Mutating an antibody Fv against a DUF1499 domain-containing protein

The target was a DUF1499 domain-containing protein from Actinomycetes, or possibly one domain of it.

Target sequence: MGASYEETMIVPIAAADVGQRAFEVLRHLQGAAGSIATTQPGVLSASFRATWRKWGEKVIVHIDQASDGTVVRIRSACAFPFQVFDWGVNRGNVQRIRAGLESPRRTEVR

Starting Fv, with heavy (HC) and light (LC) chains each numbered sequentially: VH: QVQLVQSGAEVKKPGASVKVSCKASGYNLKDNFIHWVRQAPGQGLEWMGRIFMGQNHTKYAPRLQDRVTMTRDTSTSTVYMELSSLRSEDTAVYYCARRNLVRHEWYWGQGTTVTVSS VL: DVVMTQSPLSLPVTLGQPASISCKSSQSLLNSQGNTFLHWFQQRPGQSPRRLIYKASNRDSGVPDRFSGSGSGTDFTLKISRVEAEDVGVYYCMQSLQYPYTFGQGTRLEIK

Here is the predicted structure of the unmutated complex.
């Protein structure tokens, strides 16, 4: 992997709900040609900005259920292995995903 | 080494309300949950609810949800638990506990005794 | 609510001997990711509770290695390999899989 950026965050809701939200956020941000895959339980993988002329970025979101909420690790890396400069793209990807996960949601009653 | 310091003991009459504070000195609570757990004399532990400090997100035990309110003041790293319409069965020691999910931390305050009597 | 049932409720133990506390939940505490949301707490006389074990078997920081947790699904055990005088107190299991979080009734450990 080329240049990359990663952040960890806490979301105070259940991992299943976080997973649904993360999928929607990734879908919104990646564009029409991208794909989202669950590589294993709690791990989402998405390709950003890949085109026939560019390799784009790979984004991986790890979603880990804890007792009170969910720990989310967000990593974005240039898909081209020799790309050492990312012009802030990976940080931008992670920050936009973080913002999408931090958006207010109505508390569900159970 | 982070200490949670709770407000002092309270004596209340039935029907009143009590507000207990829990302060973490010199510590940013953003990624932390504060839980409230109470213990009646000679009894076990009862979870009352929790608040997430990063966002104002709460969950309350259903038995208490119509009487309990948890609030936070992020500028002072303080959480408040208010229990209204007090009954004699609310006599207990009230604990706050700090949980950080990334560091797997769970530390308790010293407890606050609330006595409800006529 | 998930009901947590401990046994025994009173446990007199001779110093240096092993102790074992059982906790049973009314439903599985295993989530879809393979994590078990069962925790053990100790409350020494006159003190606040302290977590000993999280996620069934992980010892908390500063907890002596004579304490161990085991079990899965609905049946869990806390073991003390050699009881010391400082182990006197009440032990609680707690589930955190779903709200409200619930505790067992407590097991009072005493030196006989």

All structures and binding effects here were predicted by a model, and experiments might show something different.

Variant 1. LC Phe37His weakened the modelled interaction relative to the starting design. In CDR-L1, the phenylalanine had rested against target Gln65, Ala66 and Ser67. The variant could not be placed reliably on the target, but a smaller, more polar ring may have covered this stretch less well.

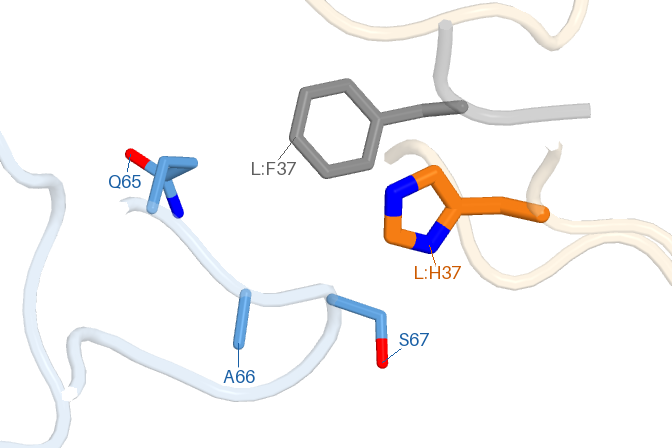
LC Phe37His near target Gln65, Ala66 and Ser67, with the old side chain gray, the new one orange and target residues blue. Each close-up shows one of several predicted models, with close polar atoms joined by dashes; the discussion ignores those that don't recur across predictions.

Variant 2. With HC Arg99Ser in CDR-H3, predicted binding was weaker. The arginine had formed a salt bridge with target Asp68 and a hydrogen bond to target Ser67. No trustworthy pose emerged, though a short, neutral serine could not have replaced that charge pairing.

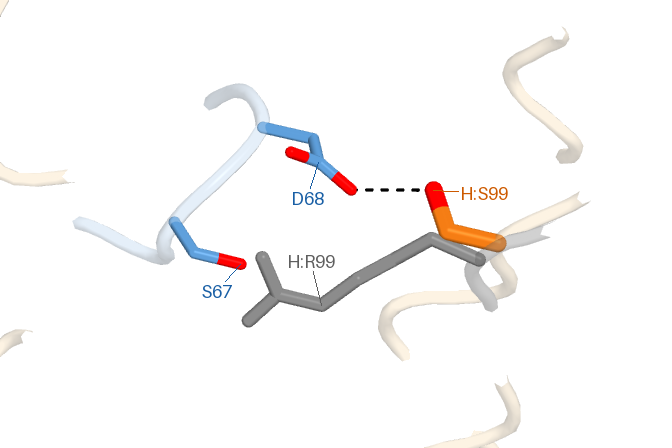
HC Arg99Ser beside target Ser67 and Asp68.

Variant 3. The CDR-L1 pair LC Asn31Ser and LC Phe37Tyr was inferior by the score. The asparagine had only grazed target Gln65, while the phenylalanine had lain along target Gln65 to Ser67. Tyrosine's hydroxyl may have been hard to accommodate, but the pose was uncertain and neither mutation was tested alone.

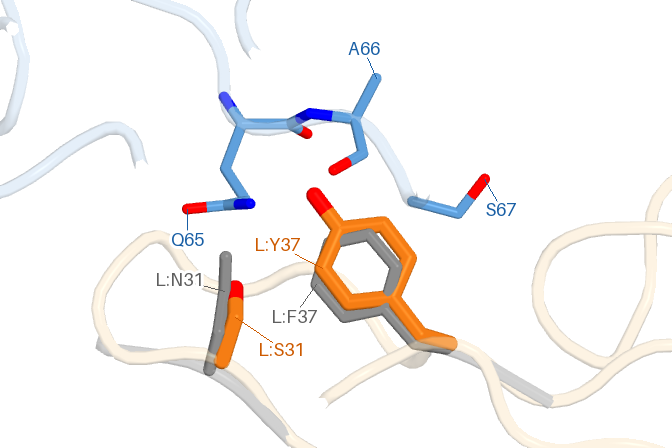
LC Asn31Ser and LC Phe37Tyr overlaid on the earlier design's pose, with target Gln65, Ala66 and Ser67.

Variant 4. HC Lys30Gln, in CDR-H1, left predicted binding about the same. The lysine had sat near target Arg98, another positive charge, whereas the neutral glutamine made no lasting target contact. Removing the apparent repulsion brought no clear benefit, and the mutation was not kept.

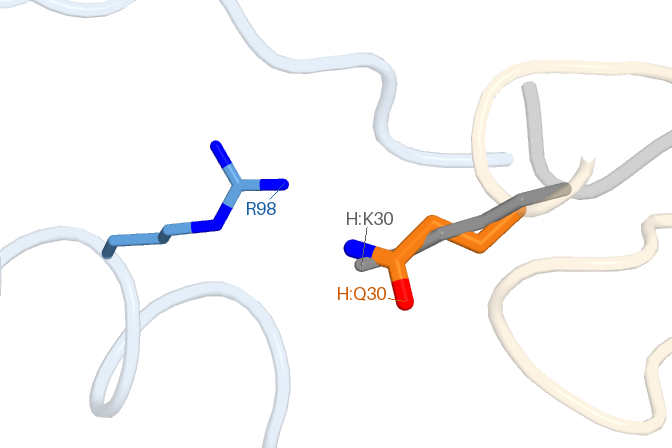
HC Lys30Gln and target Arg98.

Variant 5. At the same position, HC Lys30Thr was roughly level by the score. Threonine also removed the charge near target Arg98 without finding a steady partner. Both replacements suggested that this side chain contributed little, and the starting design remained the running best.

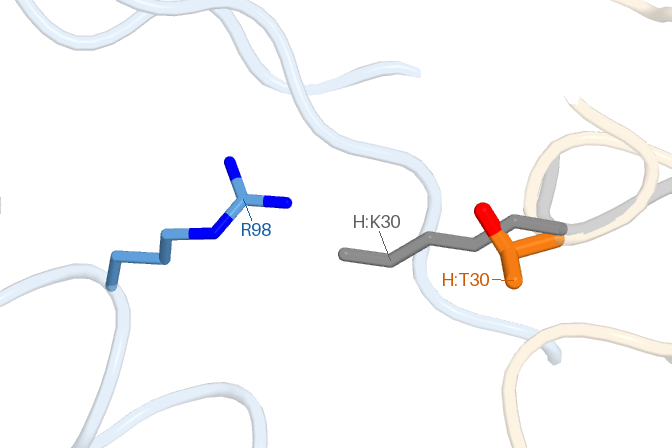
HC Lys30Thr and target Arg98.

Variant 6. When HC Val102Ile in CDR-H3 was combined with LC Tyr101His in CDR-L3, the modelled interaction got stronger. Valine had touched target Ile10, and the larger isoleucine also reached Thr8 and Met9 on that strand. The histidine preserved tyrosine's hydrogen bond to target Asp68, but not its packing there or its bond to the target Ser67 backbone. Elsewhere, LC Tyr99 gained a hydrogen bond to target Asp68, and HC Leu101 lost contact with target Ala66 and Gly69. Wider coverage of the strand was a plausible benefit, although the mutations' effects could not be separated. Both entered the running best.

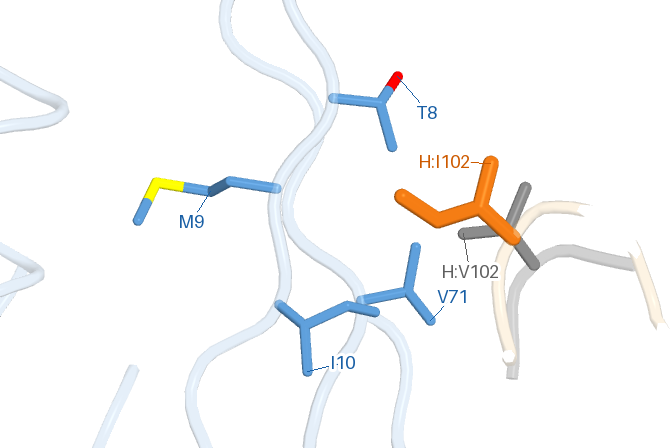
HC Val102Ile with target Thr8, Met9, Ile10 and Val71.

Variant 7. HC Ile102Met together with LC Gln33Lys was predicted to diminish binding. Methionine still met target Thr8 and Ile10 but lost Met9. In CDR-L1, lysine exchanged glutamine's hydrogen bond to the target Gln65 backbone for a salt bridge with target Asp64. HC Arg50 gained a bond to the backbone of target Pro12, while HC Gln55 lost one to that of target Glu102. The new charge pair apparently did not offset the losses, and both mutations were dropped.

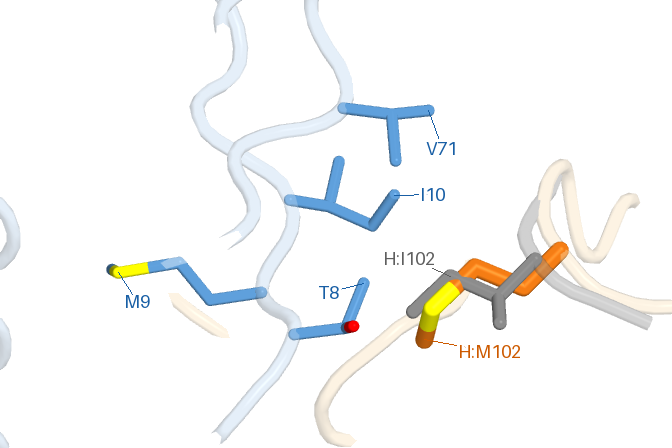
HC Ile102Met with target Thr8, Met9, Ile10 and Val71.

Variant 8. HC Leu101Gly, in CDR-H3, was predicted to boost binding and joined the running best. Leucine had pressed against target Ile10 and Asp68, whereas glycine only brushed target Ile10 and Val71. LC Asn31 gained a hydrogen bond to target Gln65, and both it and LC Phe37 gained packing there. Meanwhile, salt bridges from HC Lys30 to target Glu102 and from HC Asp31 to target Arg98 disappeared, as did the bond from HC Arg50 to the target Asp68 backbone. These mixed changes gave no simple explanation, but removing bulk may have let the light chain settle more favorably.

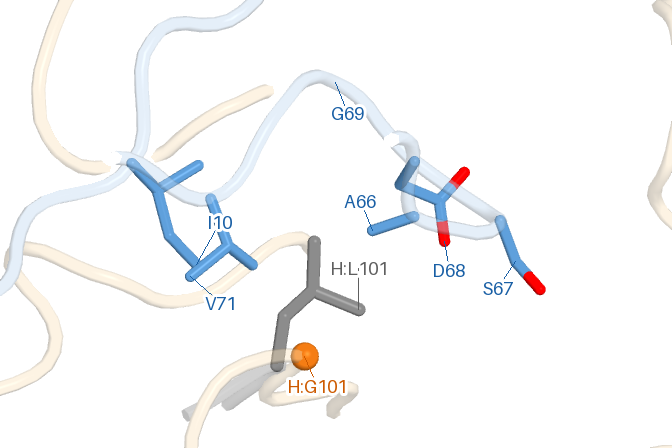
HC Leu101Gly among target Ile10, Ala66, Ser67, Asp68, Gly69 and Val71.

Variant 9. HC Gly101Trp with LC His101Gln made predicted binding far weaker. The glycine had made only glancing contact, and the histidine had hydrogen-bonded to the target Ser67 backbone. The variant had no dependable pose. Crowding by tryptophan would fit the earlier preference for glycine over leucine, but losing the histidine may also have mattered.

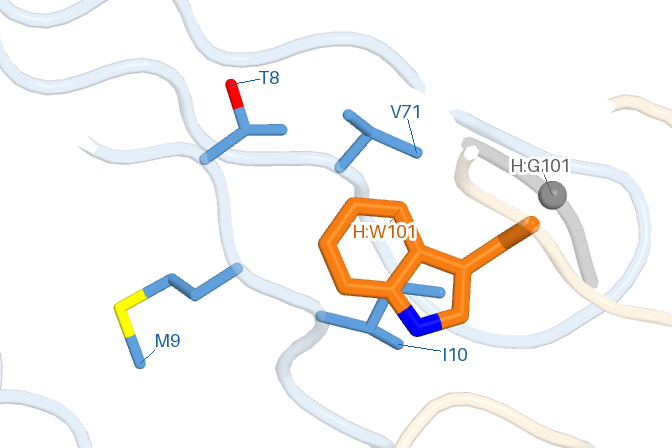
HC Gly101Trp overlaid on the earlier design's pose, with target Thr8, Met9, Ile10 and Val71.

Variant 10. Combining HC Phe52Leu in CDR-H2 with LC Ser96Thr in CDR-L3 proved inferior by the score. Phenylalanine had spanned target Ile10 and Pro12, but leucine reached only the proline. Threonine reproduced serine's hydrogen bond and packing with target Ser67, while LC Asn31 lost its packing against target Gln65. Reduced hydrophobic coverage was a likely cost, though threonine's extra methyl could not be ruled out.

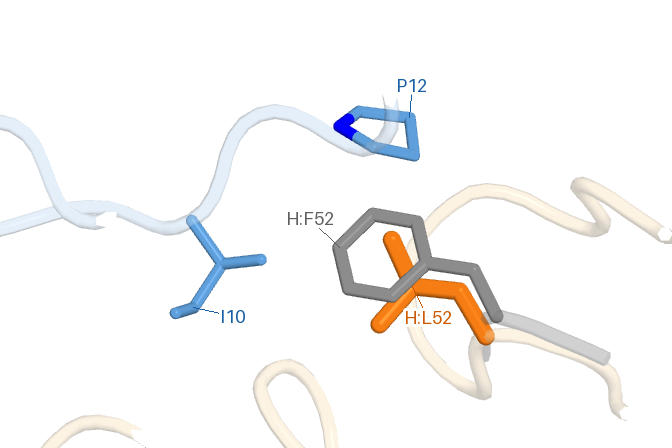
HC Phe52Leu beside target Ile10 and Pro12.

Variant 11. HC Asp31Glu in CDR-H1 made no appreciable difference to the modelled interaction. Both acids leaned against target Ile10, and the extra methylene found no new partner. Variant 8 remained the running best.

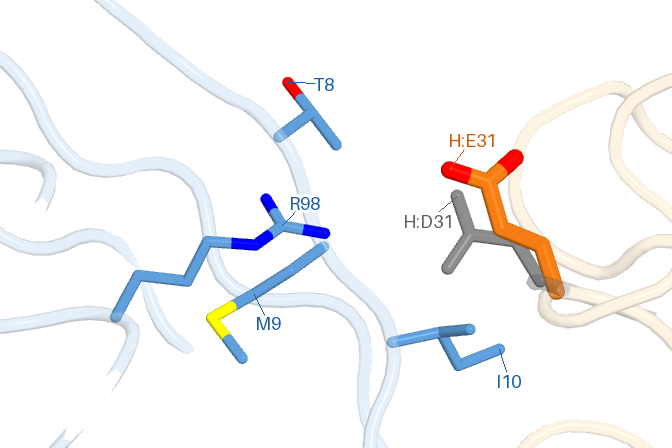
HC Asp31Glu with target Thr8, Met9, Ile10 and Arg98.

Variant 12. With HC Thr58Ser and HC Ile102Phe, the modelled interaction got weaker. Neither residue at HC position 58, in CDR-H2, steadily engaged the target. Phenylalanine touched target Thr8, Met9, Ile10 and Val71, just as isoleucine had. The LC Leu97 backbone gained a hydrogen bond to target Gln65, but LC Asn31 lost packing there, and HC Asp31 came away from target Ile10. The larger ring may have shifted its neighbors, although the contacts did not settle the cause.

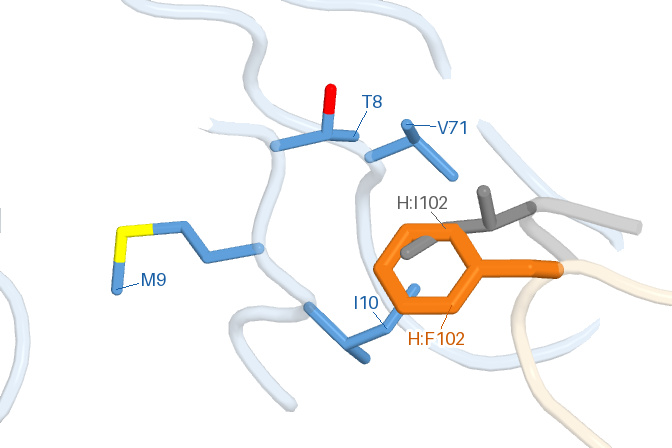
HC Ile102Phe with target Thr8, Met9, Ile10 and Val71.

Variant 13. The CDR-H2 mutations HC Phe52Met and HC His57Val were predicted to diminish binding greatly. Methionine retained contact with target Ile10 and Pro12, and valine, like histidine, touched that proline. HC Asp31 gained a salt bridge with target Arg98, while LC His101 lost its bond to the target Ser67 backbone. These changes hardly explained so large a drop. Flat rings often stack well against proline, so removing both may have worsened the fit.

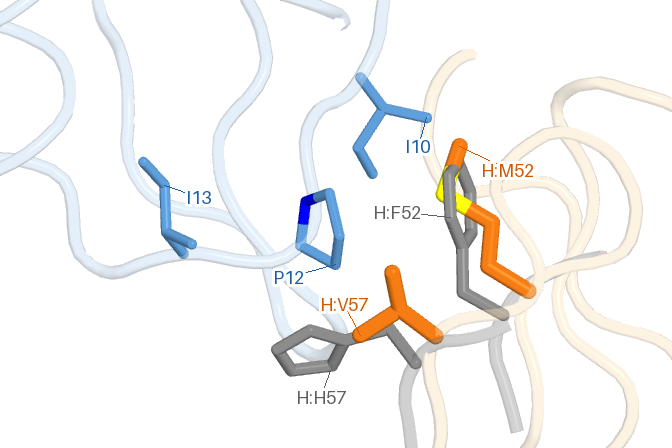
HC Phe52Met and HC His57Val near target Ile10, Pro12 and Ile13.

Variant 14. HC Asp31Glu paired with HC Gln55Tyr was superior by the score and became the running best. In CDR-H2, glutamine had touched target Pro12, and tyrosine extended that packing to target Pro104. The glutamate stayed against target Ile10 and now formed a salt bridge with target Arg98. Since HC Asp31Glu alone had changed little, the tyrosine probably made the difference, either directly or in cooperation with the glutamate.

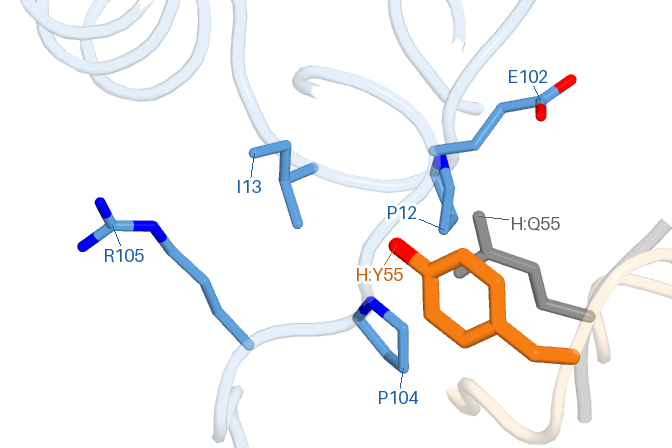
HC Gln55Tyr with target Pro12, Ile13, Glu102, Pro104 and Arg105.

Variant 15. HC His35Lys plus LC Asn31Met gave weaker predicted binding. In CDR-H1, histidine had hydrogen-bonded to target Asp68 and nestled against it. Lysine formed a salt bridge there instead, but HC Arg99 lost its own, perhaps because the positive charges competed. Methionine replaced asparagine's hydrogen bond to target Gln65 with packing, and LC Gln33 lost its bond to that residue's backbone. Either disruption could have contributed.

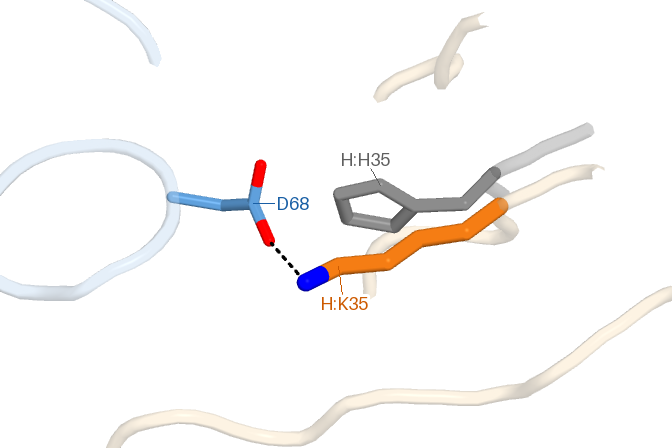
HC His35Lys beside target Asp68.

Variant 16. HC Arg99Lys and LC Phe37Ser together made the modelled interaction far weaker. Lysine kept arginine's packing and salt bridge with target Asp68 and added a hydrogen bond to target Ser67. Serine, however, held none of phenylalanine's contacts with target Gln65 to Ser67. LC Asn31 lost its bond to target Gln65, and LC Gln33 traded bonds to the backbone of target Ile63 and Gln65 for packing against target Asp64 and Gln65. LC His101 gained a bond to target Asp68. Losing the phenyl ring seemed the likelier cause, consistent with variants 1 and 3, but its effect was not isolated here.

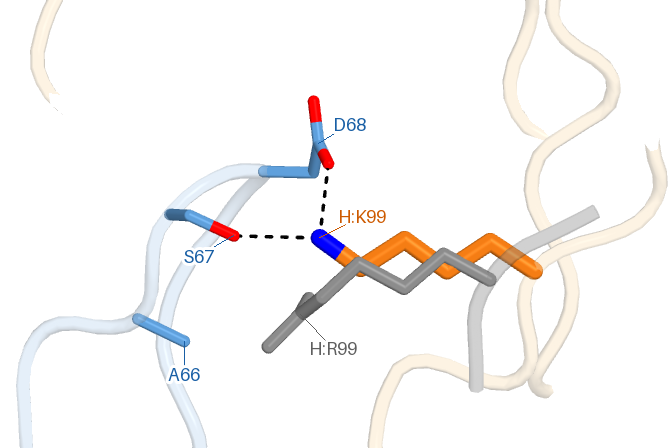
HC Arg99Lys with target Ala66, Ser67 and Asp68.

The best design overall was variant 14, carrying HC Asp31Glu, HC Gln55Tyr, HC Leu101Gly, HC Val102Ile and LC Tyr101His. Its predicted binding was far stronger than the starting design's, and its interface was modelled with moderate confidence.

Final sequence: VH: QVQLVQSGAEVKKPGASVKVSCKASGYNLKENFIHWVRQAPGQGLEWMGRIFMGYNHTKYAPRLQDRVTMTRDTSTSTVYMELSSLRSEDTAVYYCARRNGIRHEWYWGQGTTVTVSS VL: DVVMTQSPLSLPVTLGQPASISCKSSQSLLNSQGNTFLHWFQQRPGQSPRRLIYKASNRDSGVPDRFSGSGSGTDFTLKISRVEAEDVGVYYCMQSLQYPHTFGQGTRLEIK

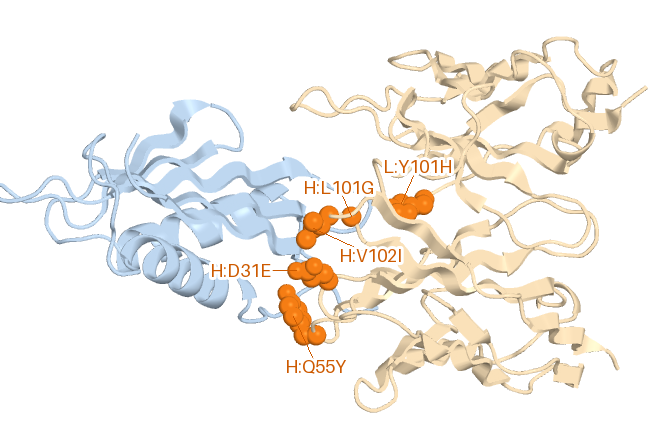
The final complex, with the target pale blue, the binder pale orange and side chains that differ from the start as orange spheres.

Along the target's Thr8 to Pro12 stretch, the predictions favored fitted hydrophobic packing: isoleucine at HC 102, with glycine leaving room at HC 101. Rings at HC Phe33, HC Phe52, HC Tyr55 and HC His57 gathered around target Pro12, with the tyrosine also reaching target Pro104. HC Glu31 paired with target Arg98, though its own benefit was uncertain.

Around target Ser67 and Asp68, the favored arrangement was polar, with a positive charge from HC Arg99 and hydrogen bonds from HC His35, HC Arg50, LC Ser96, LC Tyr99 and LC His101. Beside it, LC Phe37 covered target Gln65 to Ser67, while the amides of LC Asn31 and LC Gln33 bonded to target Ile63 to Gln65.

The predictions argued against serine at HC 99 and histidine at LC 37. With less certainty, because the mutations came in pairs, they also disfavored other replacements of LC Phe37, tryptophan at HC 101, methionine or phenylalanine at HC 102, lysine at HC 35, and removal of the CDR-H2 rings or CDR-L1 amides.